# Reshaping a minibinder for a DUF4440 domain-containing protein

The target is a DUF4440 domain-containing protein from Bacteroidota.

Target sequence: MVIVCCIGGTKVKIKPSLKNPKSEHLSQTSVMKKSVAFLFLLAFNACSDLPSAKELERIKKEVIETELAFTRMAADSRIEAAFLHYAAKDAVLKRGNKLIAGFDSISAYLVENKQAGAELTWYPDFSDVAASGDLAYTYGKFVYSFPDSTGTIRKQEGIFHTVWKRQTDGKWKFVWD

Starting binder sequence: MSEKELPRRMNALLEKAFAENDEFKRQMKEAKESGAGEEEKEAIKREYRRLMKETAAGIRALL

The two are predicted to dock like this:
Amino acid sequence: MVIVCCIGGTKVKIKPSLKNPKSEHLSQTSVMKKSVAFLFLLAFNACSDLPSAKELERIKKEVIETELAFTRMAADSRIEAAFLHYAAKDAVLKRGNKLIAGFDSISAYLVENKQAGAELTWYPDFSDVAASGDLAYTYGKFVYSFPDSTGTIRKQEGIFHTVWKRQTDGKWKFVWD
Amino acid sequence: MSEKELPRRMNALLEKAFAENDEFKRQMKEAKESGAGEEEKEAIKREYRRLMKETAAGIRALL
């Protein structure tokens, strides 16, 4: 059995150690009891920081609402503004065989690849949240349309996969899109 | 920053960046057509990269 403790954002795996000490000394028995009690207290305190099942369901809805706000901003404002608003500083965009890593690279990429008249809409078909409550993923279908050089509307459909991470200010930003 | 001001300032930064990208494309096309050397083309690219970094920094400051 592995106990995972989160201390200062670093995960530490603590395995309970079962030693069969020779039980001929009261002082050894007393030390074992105190050490086991201490480990239980540490594990108990660390585990009490995890969200409850009910709280995880609330967070899952929060992630869905974040995704919906993201697609709404892309529709109501512009695609580039929505992506930059929701991108984490260390986000990665996957586009074809390219990985565009980091906020500054994503900003330049979106400017350079602006598609006049483009519209992007999507809906999350699925979301799930890690037990920690600070990492989530979504997936679903998108529709991307744009006028080509002749003015004919072209339409592309596909599947998106987004990984979300809660920032230190409590807001959700994507780290992968 | 107010709810109304953020979209306006974000859009202004993006519109400026789009115009800078258009100008970069124009400069590179002219340089290629005139047979410009690699030093001149690299200078154009360097200035464009500087402008894009300014845009990203400006957007980060709004958010």

All the structures and outcomes described here are computed predictions, and none was measured in an experiment.

## Charges and packing along the two helices

In helix 1 of the binder, F18 rests against the target's R78, E80, V111 and K114. Would the F18D mutant lose its grip on the target? No, its predicted grip tightens. D18 forms a salt bridge with R78 and still touches K114, although the binder's N11 and E15 lose their bonds to R78. A carboxylate probably suits these two positive neighbours better than an aromatic ring does. This mutant becomes the parent, the design on which further substitutions are made.

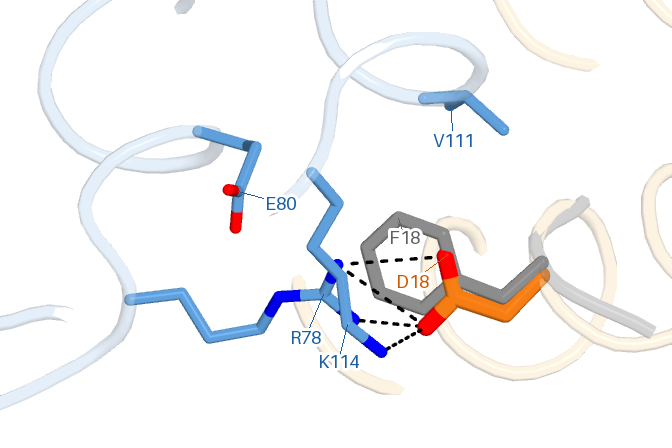
F18D beside the target's R78, E80, V111 and K114, with the old side chain in gray, the new one in orange and target residues in blue. These views use one predicted model apiece and draw its polar contacts as dashes; the discussion ignores those that don't recur across predictions.

On helix 2, E54 has no steady contact, while R60 lies against the target's F103 and forms a salt bridge with D104. Is the binder improved by E54K+R60Q? It appears so in the prediction. K54 also stays clear of the target, and Q60 keeps F103 but gives up the salt bridge. These contacts do not explain the gain, and neither substitution can be credited alone. Both join F18D in the parent.

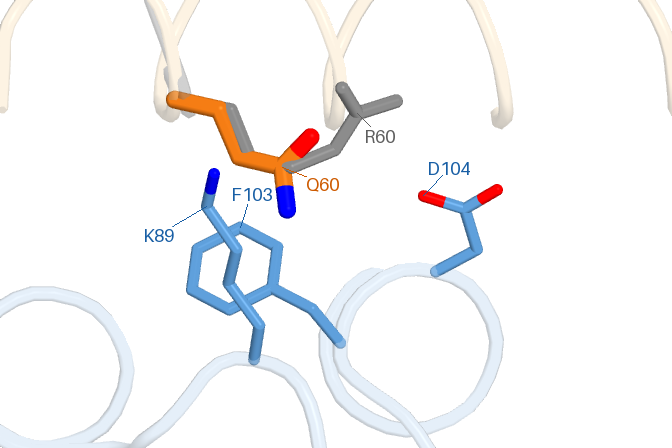
R60Q with the target's K89, F103 and D104.

Near the binder's C terminus, I59 touches the target's L84 and F103, and L63 touches H85 and F103. Suppose I59V+L63V is introduced: what happens to binding? Predicted binding decreases, so the parent is kept. V59 retains both partners, but V63 loses F103, and the binder's P7 loses a contact with the target's M73. Valine may be too short to cover this hydrophobic patch.

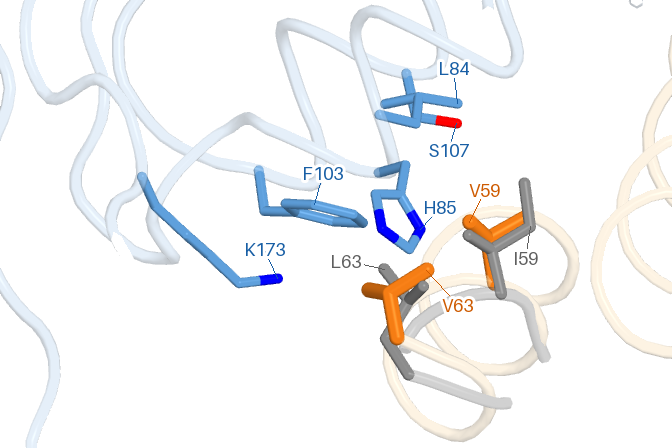
I59V+L63V near the target's L84, H85 and F103.

## The target-facing side of helix 1

The parent's D18 pairs with the target's R78 and K114, while A43 in helix 2 has no steady partner. Would D18F+A43E loosen the binder's grip? Yes, the prediction is far worse, and the pair is dropped. No reliable bound arrangement emerges. Losing aspartate plausibly hurts, given the result of F18D, but the starting design docked with F18, so A43E or the changed background may also matter.

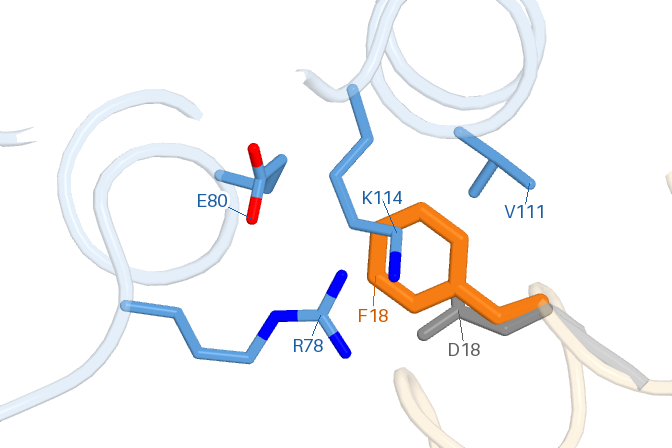
D18F laid onto the parent's pose, with the target's R78, E80, V111 and K114.

The binder's P7 meets the target's M73, and N11 hydrogen-bonds to S77 while leaning on R78. Does P7I+N11W improve the binder? It appears not: predicted binding worsens sharply, and the parent stands. The mutant cannot be placed on the target with confidence. A bulky tryptophan may not fit where a small amide made a hydrogen bond, though its effect cannot be separated from that of P7I.

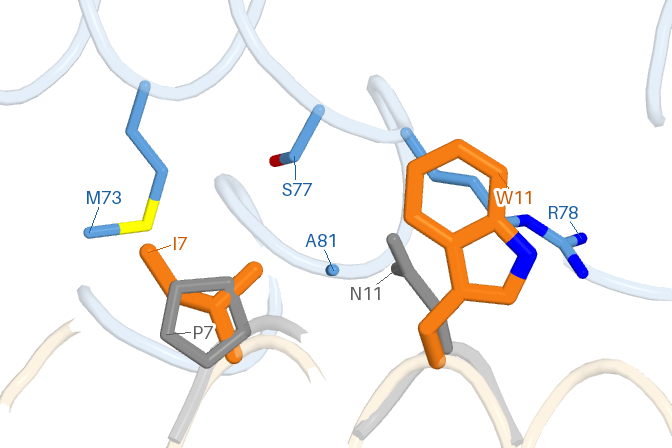
P7I+N11W with the target's M73, S77, R78 and A81.

The binder's M10 lies across the target's A81, L84 and H85, and L14 across R78, E80 and A81. What happens to binding with M10S+L14M? It is predicted to fall steeply, and neither substitution is kept. Again there is no trustworthy pose. Serine removes most of a hydrophobic side chain, and methionine is more flexible than leucine, so together they may undo the packing around A81.

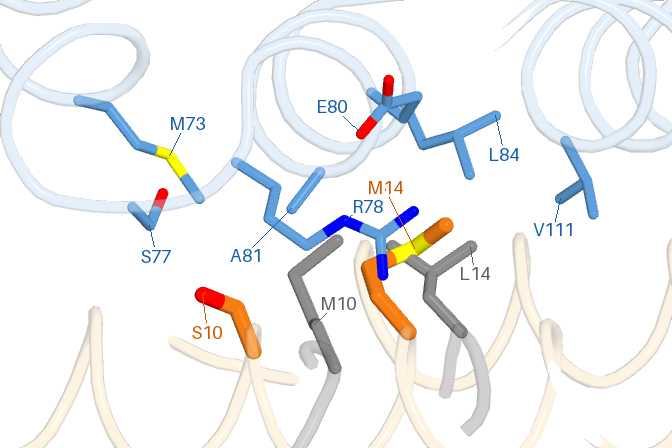
M10S+L14M among the target's R78, E80, A81 and L84.

L14M+A56L changes that same leucine along with A56, which sits on helix 2 against the target's D104. Would this mutant lose grip? Yes, its modelled grip loosens greatly, so the parent remains. The binder moves to a different surface, with M14 on the target's Y137, H161 and W176, and L56 on D128, V129, A130 and L135. Leucine may be too large for the original space beside D104, but L14M could also be responsible.

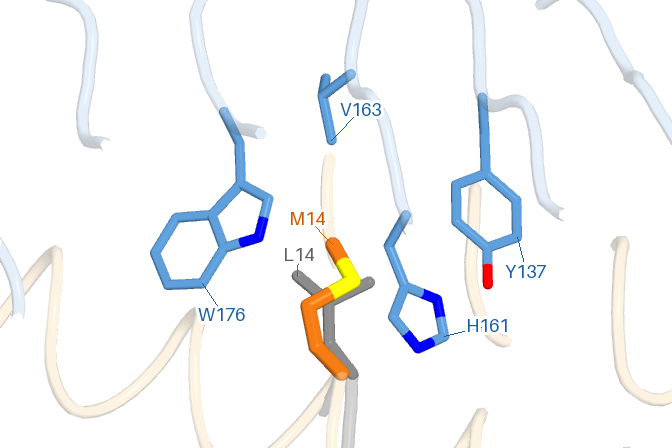
L14M with the parent laid onto the new pose, beside the target's Y137, H161, V163 and W176.

## The patches around the target's F103 and V111

The binder's terminal residue, L63, contacts the target's H85 and F103. Is the binder improved by L63M? It appears not: the prediction hardly changes, and leucine stays. M63 keeps both partners and adds L84, while the binder's N21 loses touch with the target's E112. A flexible hydrophobic chain of similar size seems able to do the same job.

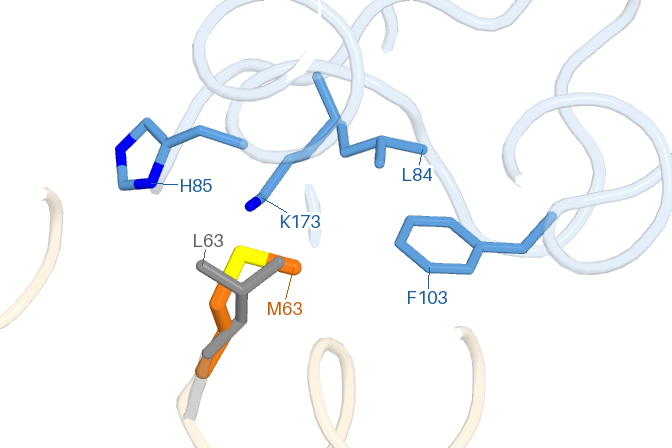
L63M with the target's L84, H85 and F103.

N21 on helix 1 touches the target's V111 and E112, and M52 on helix 2 touches A108 and V111. If N21T+M52F is introduced, what happens to binding? Computed binding drops a long way, and the mutant is set aside. Both positions keep their partners, F52 adds S107, and the binder's K25 hydrogen-bonds to the backbone of E112. However, the binder's P7 loses M73, and its M10 loses L84 and H85. One reading is that the changes here lever the start of helix 1 away, at a cost the new contacts cannot repay.

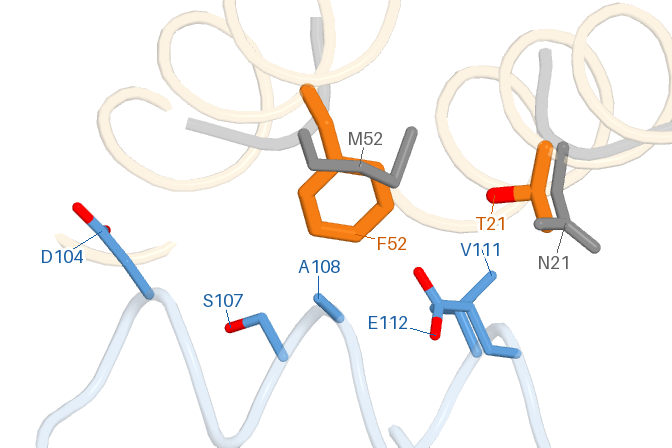
N21T+M52F near the target's S107, A108, V111 and E112.

L63F puts an aromatic ring where leucine meets the target's H85 and F103. Would the binder lose grip? Yes, its predicted grip becomes much weaker, and L63 is retained. F63 touches only H85. Both valine and phenylalanine lose F103 in mutants that fare worse, whereas methionine keeps it and holds level. This suggests that a shape able to reach F103 matters more than hydrophobic bulk.

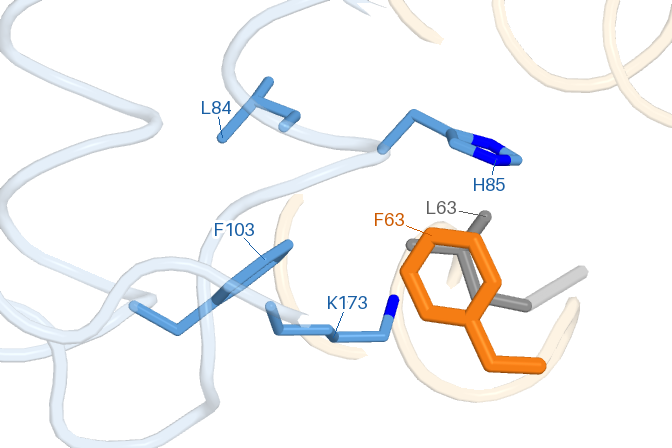
L63F with the target's L84, H85 and F103.

## Helix 1 beside the target's H85

The binder's M10 covers the target's A81, L84 and H85, while Q60 rests on F103. Does M10Y+Q60N make a better binder? It appears not: expected binding is far worse, and the parent carries on. The bound position is too uncertain to read contacts from. A rigid tyrosine may fit poorly where methionine can bend, and the shorter asparagine may miss F103, but neither idea is tested alone.

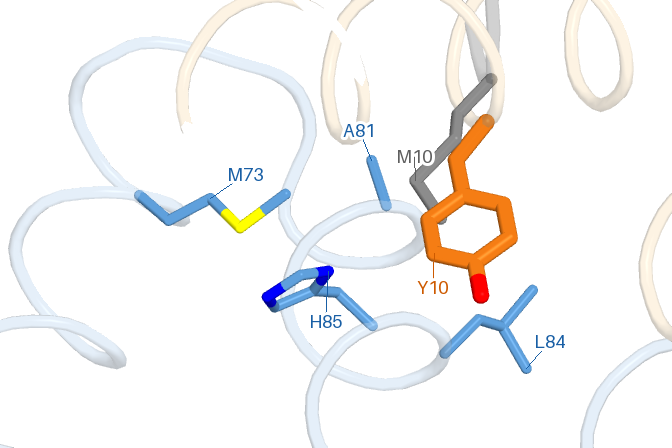
M10Y with the target's M73, A81, L84 and H85.

The binder's L6 only grazes the target's H85, and A36, in the loop between the helices, has no steady contact. What does L6A+A36G do to binding? Predicted binding decreases, and the pair is discarded. A6 makes no lasting contact, the binder's P7 loses M73, and its M10 loses L84 and H85. L6 may help position those neighbours, although a more flexible loop could also contribute.

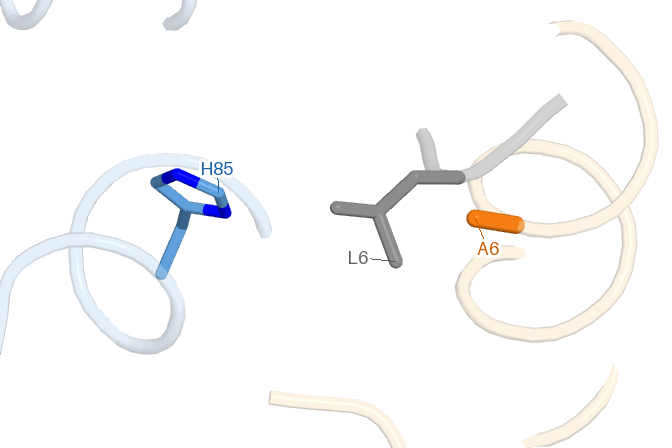
L6A beside the target's H85.

L6M changes only that leucine at the edge of the target's H85. Would this mutant hold the target less well? Yes, its computed grip loosens, so L6 stays. M6 still brushes H85, yet the binder's P7 again loses M73 and its M10 loses L84. This single substitution strengthens the inference that leucine supports nearby packing while making little contact itself.

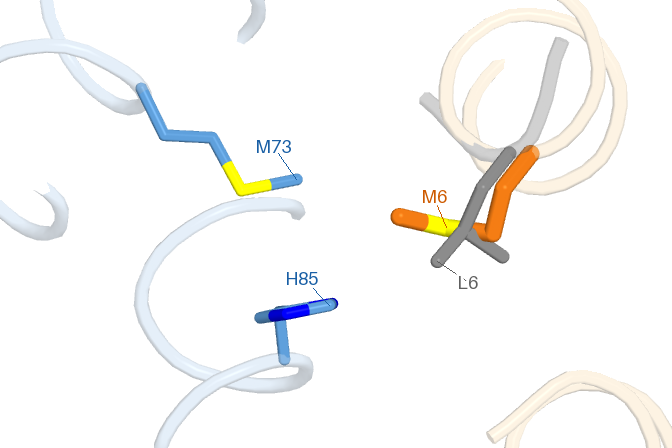
L6M with the target's M73 and H85.

## Around and beyond the interface rim

On helix 2, T55 skims the target's S107, and A56 sits against D104. Is the binder improved by T55Y+A56M? It appears not: modelled binding worsens greatly, and the parent is unchanged. The binder shifts, leaving Y55 without a steady partner and M56 on S107 and V111, while its M52 loses the target's A108. Both mutants that enlarge A56 alter the pose, which suggests a tight space, though each carries a second substitution.

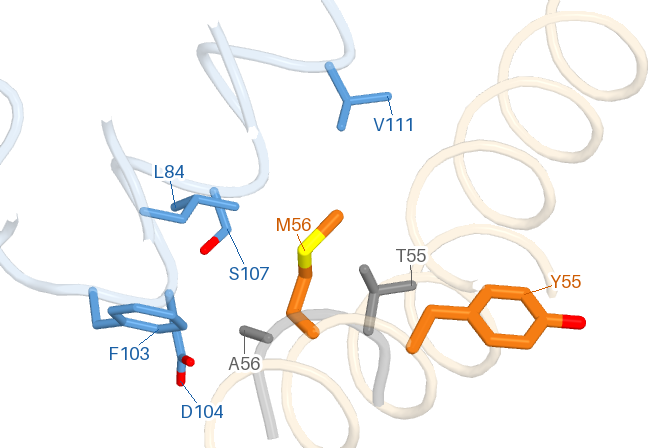
T55Y+A56M near the target's D104, S107 and V111.

S34, at the far end of helix 1, has no regular contact with the target. Suppose S34N is introduced: what happens to binding? Predicted binding stays about where it was, and the parent keeps serine. N34 finds no partner either, so this exchange of small polar residues probably lies too far from the interface to matter.

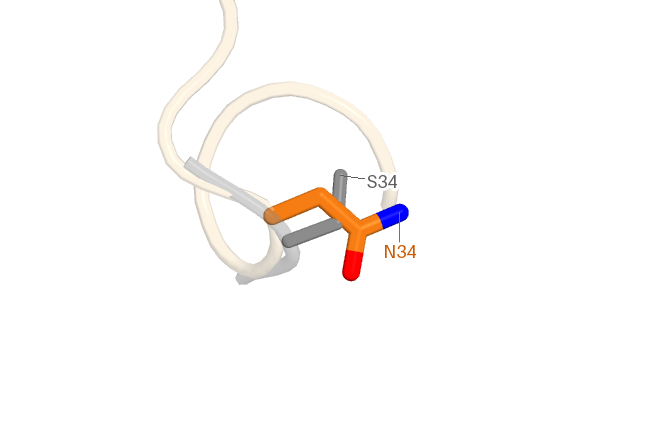
S34N, with no target residue close enough to be drawn.

P7 in helix 1 touches the target's M73, while G58 in helix 2 has no steady contact. Would P7L+G58K cost the binder its grip? No, the grip is predicted to tighten, and this mutant becomes the parent. L7 keeps M73, which the binder's E3 now reaches too, while N21 loses the target's V111. K58 stays off the target. Better packing around M73 may help, and replacing proline and glycine generally steadies helices, so either substitution could contribute.

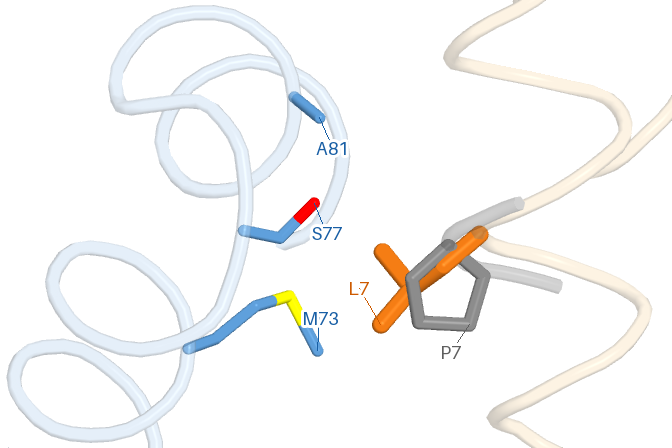
P7L with the target's M73, S77 and A81.

## Hydrogen bonds and the salt bridge

The binder's N11 hydrogen-bonds to the target's S77 and touches R78, while Y48 both hydrogen-bonds to E112 and rests against it. Does N11T+Y48H improve the new parent? It appears not: predicted binding is much the same, and the pair is not adopted. T11 only brushes S77, R78 and A81, H48 keeps the bond to E112, and the binder's N21 regains V111. The bond to S77 seems dispensable here, and histidine may cover tyrosine's polar role.

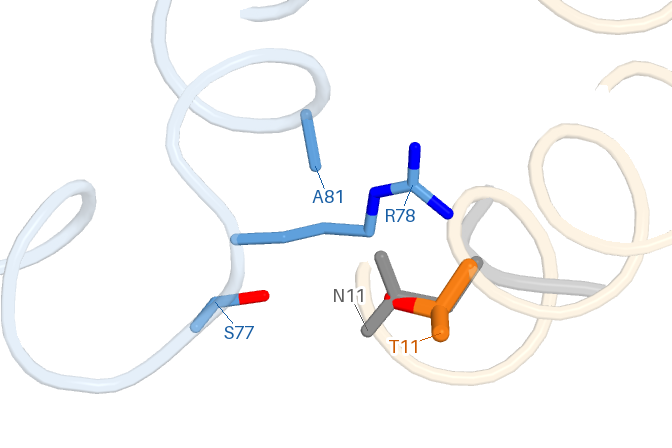
N11T with the target's S77, R78 and A81.

The parent's L7 lies on the target's M73, and D18 forms a salt bridge with R78 while touching K114. What happens to binding with L7I+D18W? It is predicted to decrease sharply, so the parent stands. The pose shifts, neither new residue has a steady partner, and the binder's L14 and M52 lose R78 and A108 respectively. Trading the carboxylate for a large ring is a likely cause, consistent with the results for phenylalanine, though isoleucine at position 7 may share the blame.

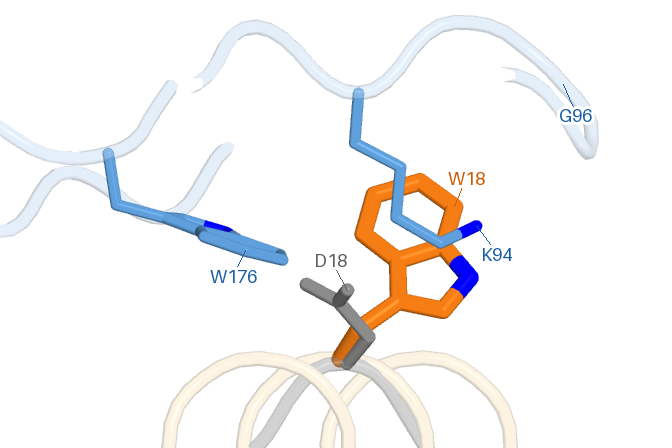
D18W with the parent laid onto the new pose, near the target's K94, G96 and W176.

## The whole interface

The best design carries P7L+F18D+E54K+G58K+R60Q. It is predicted to bind far better than the starting design, and its interface is modelled with confidence.

Final binder sequence: MSEKELLRRMNALLEKADAENDEFKRQMKEAKESGAGEEEKEAIKREYRRLMKKTAAKIQALL

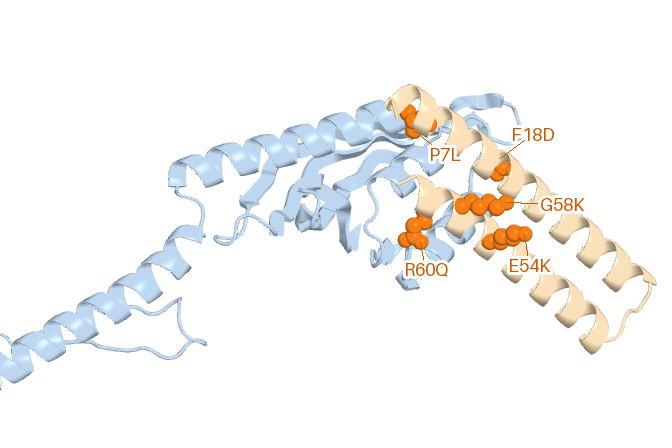
The final complex, with the target in pale blue, the binder in pale orange and the side chains that differ from the start as orange spheres.

The predictions favor aspartate at binder position 18, facing the target's R78 and K114, and this is the only gain traced to a single substitution. Along the rest of helix 1, they favor nonaromatic hydrophobic side chains: L7 on the target's M73, M10 on A81, L84 and H85, and L14 on R78, E80 and A81, apparently supported by the binder's L6. A small polar residue suits position 11.

On helix 2 and the tail, the favored design places a hydrogen-bonding residue at position 48 beside the target's E112, M52 on A108 and V111, a small A56 against D104, and I59 on L84 and F103. Position 63 does best with leucine or methionine, both of which reach F103. E54K+R60Q and P7L+G58K are favored as pairs, and the salt bridge from position 60 to D104 appears unnecessary.

The predictions argue against aromatic rings at binder positions 18 and 63, and against alanine or methionine at 6. With less certainty, because the substitutions came in pairs, they also discourage replacing M10 or L14, shortening I59 and L63 together, putting isoleucine at 7, and adding bulk at 11, 52, 55 or 56.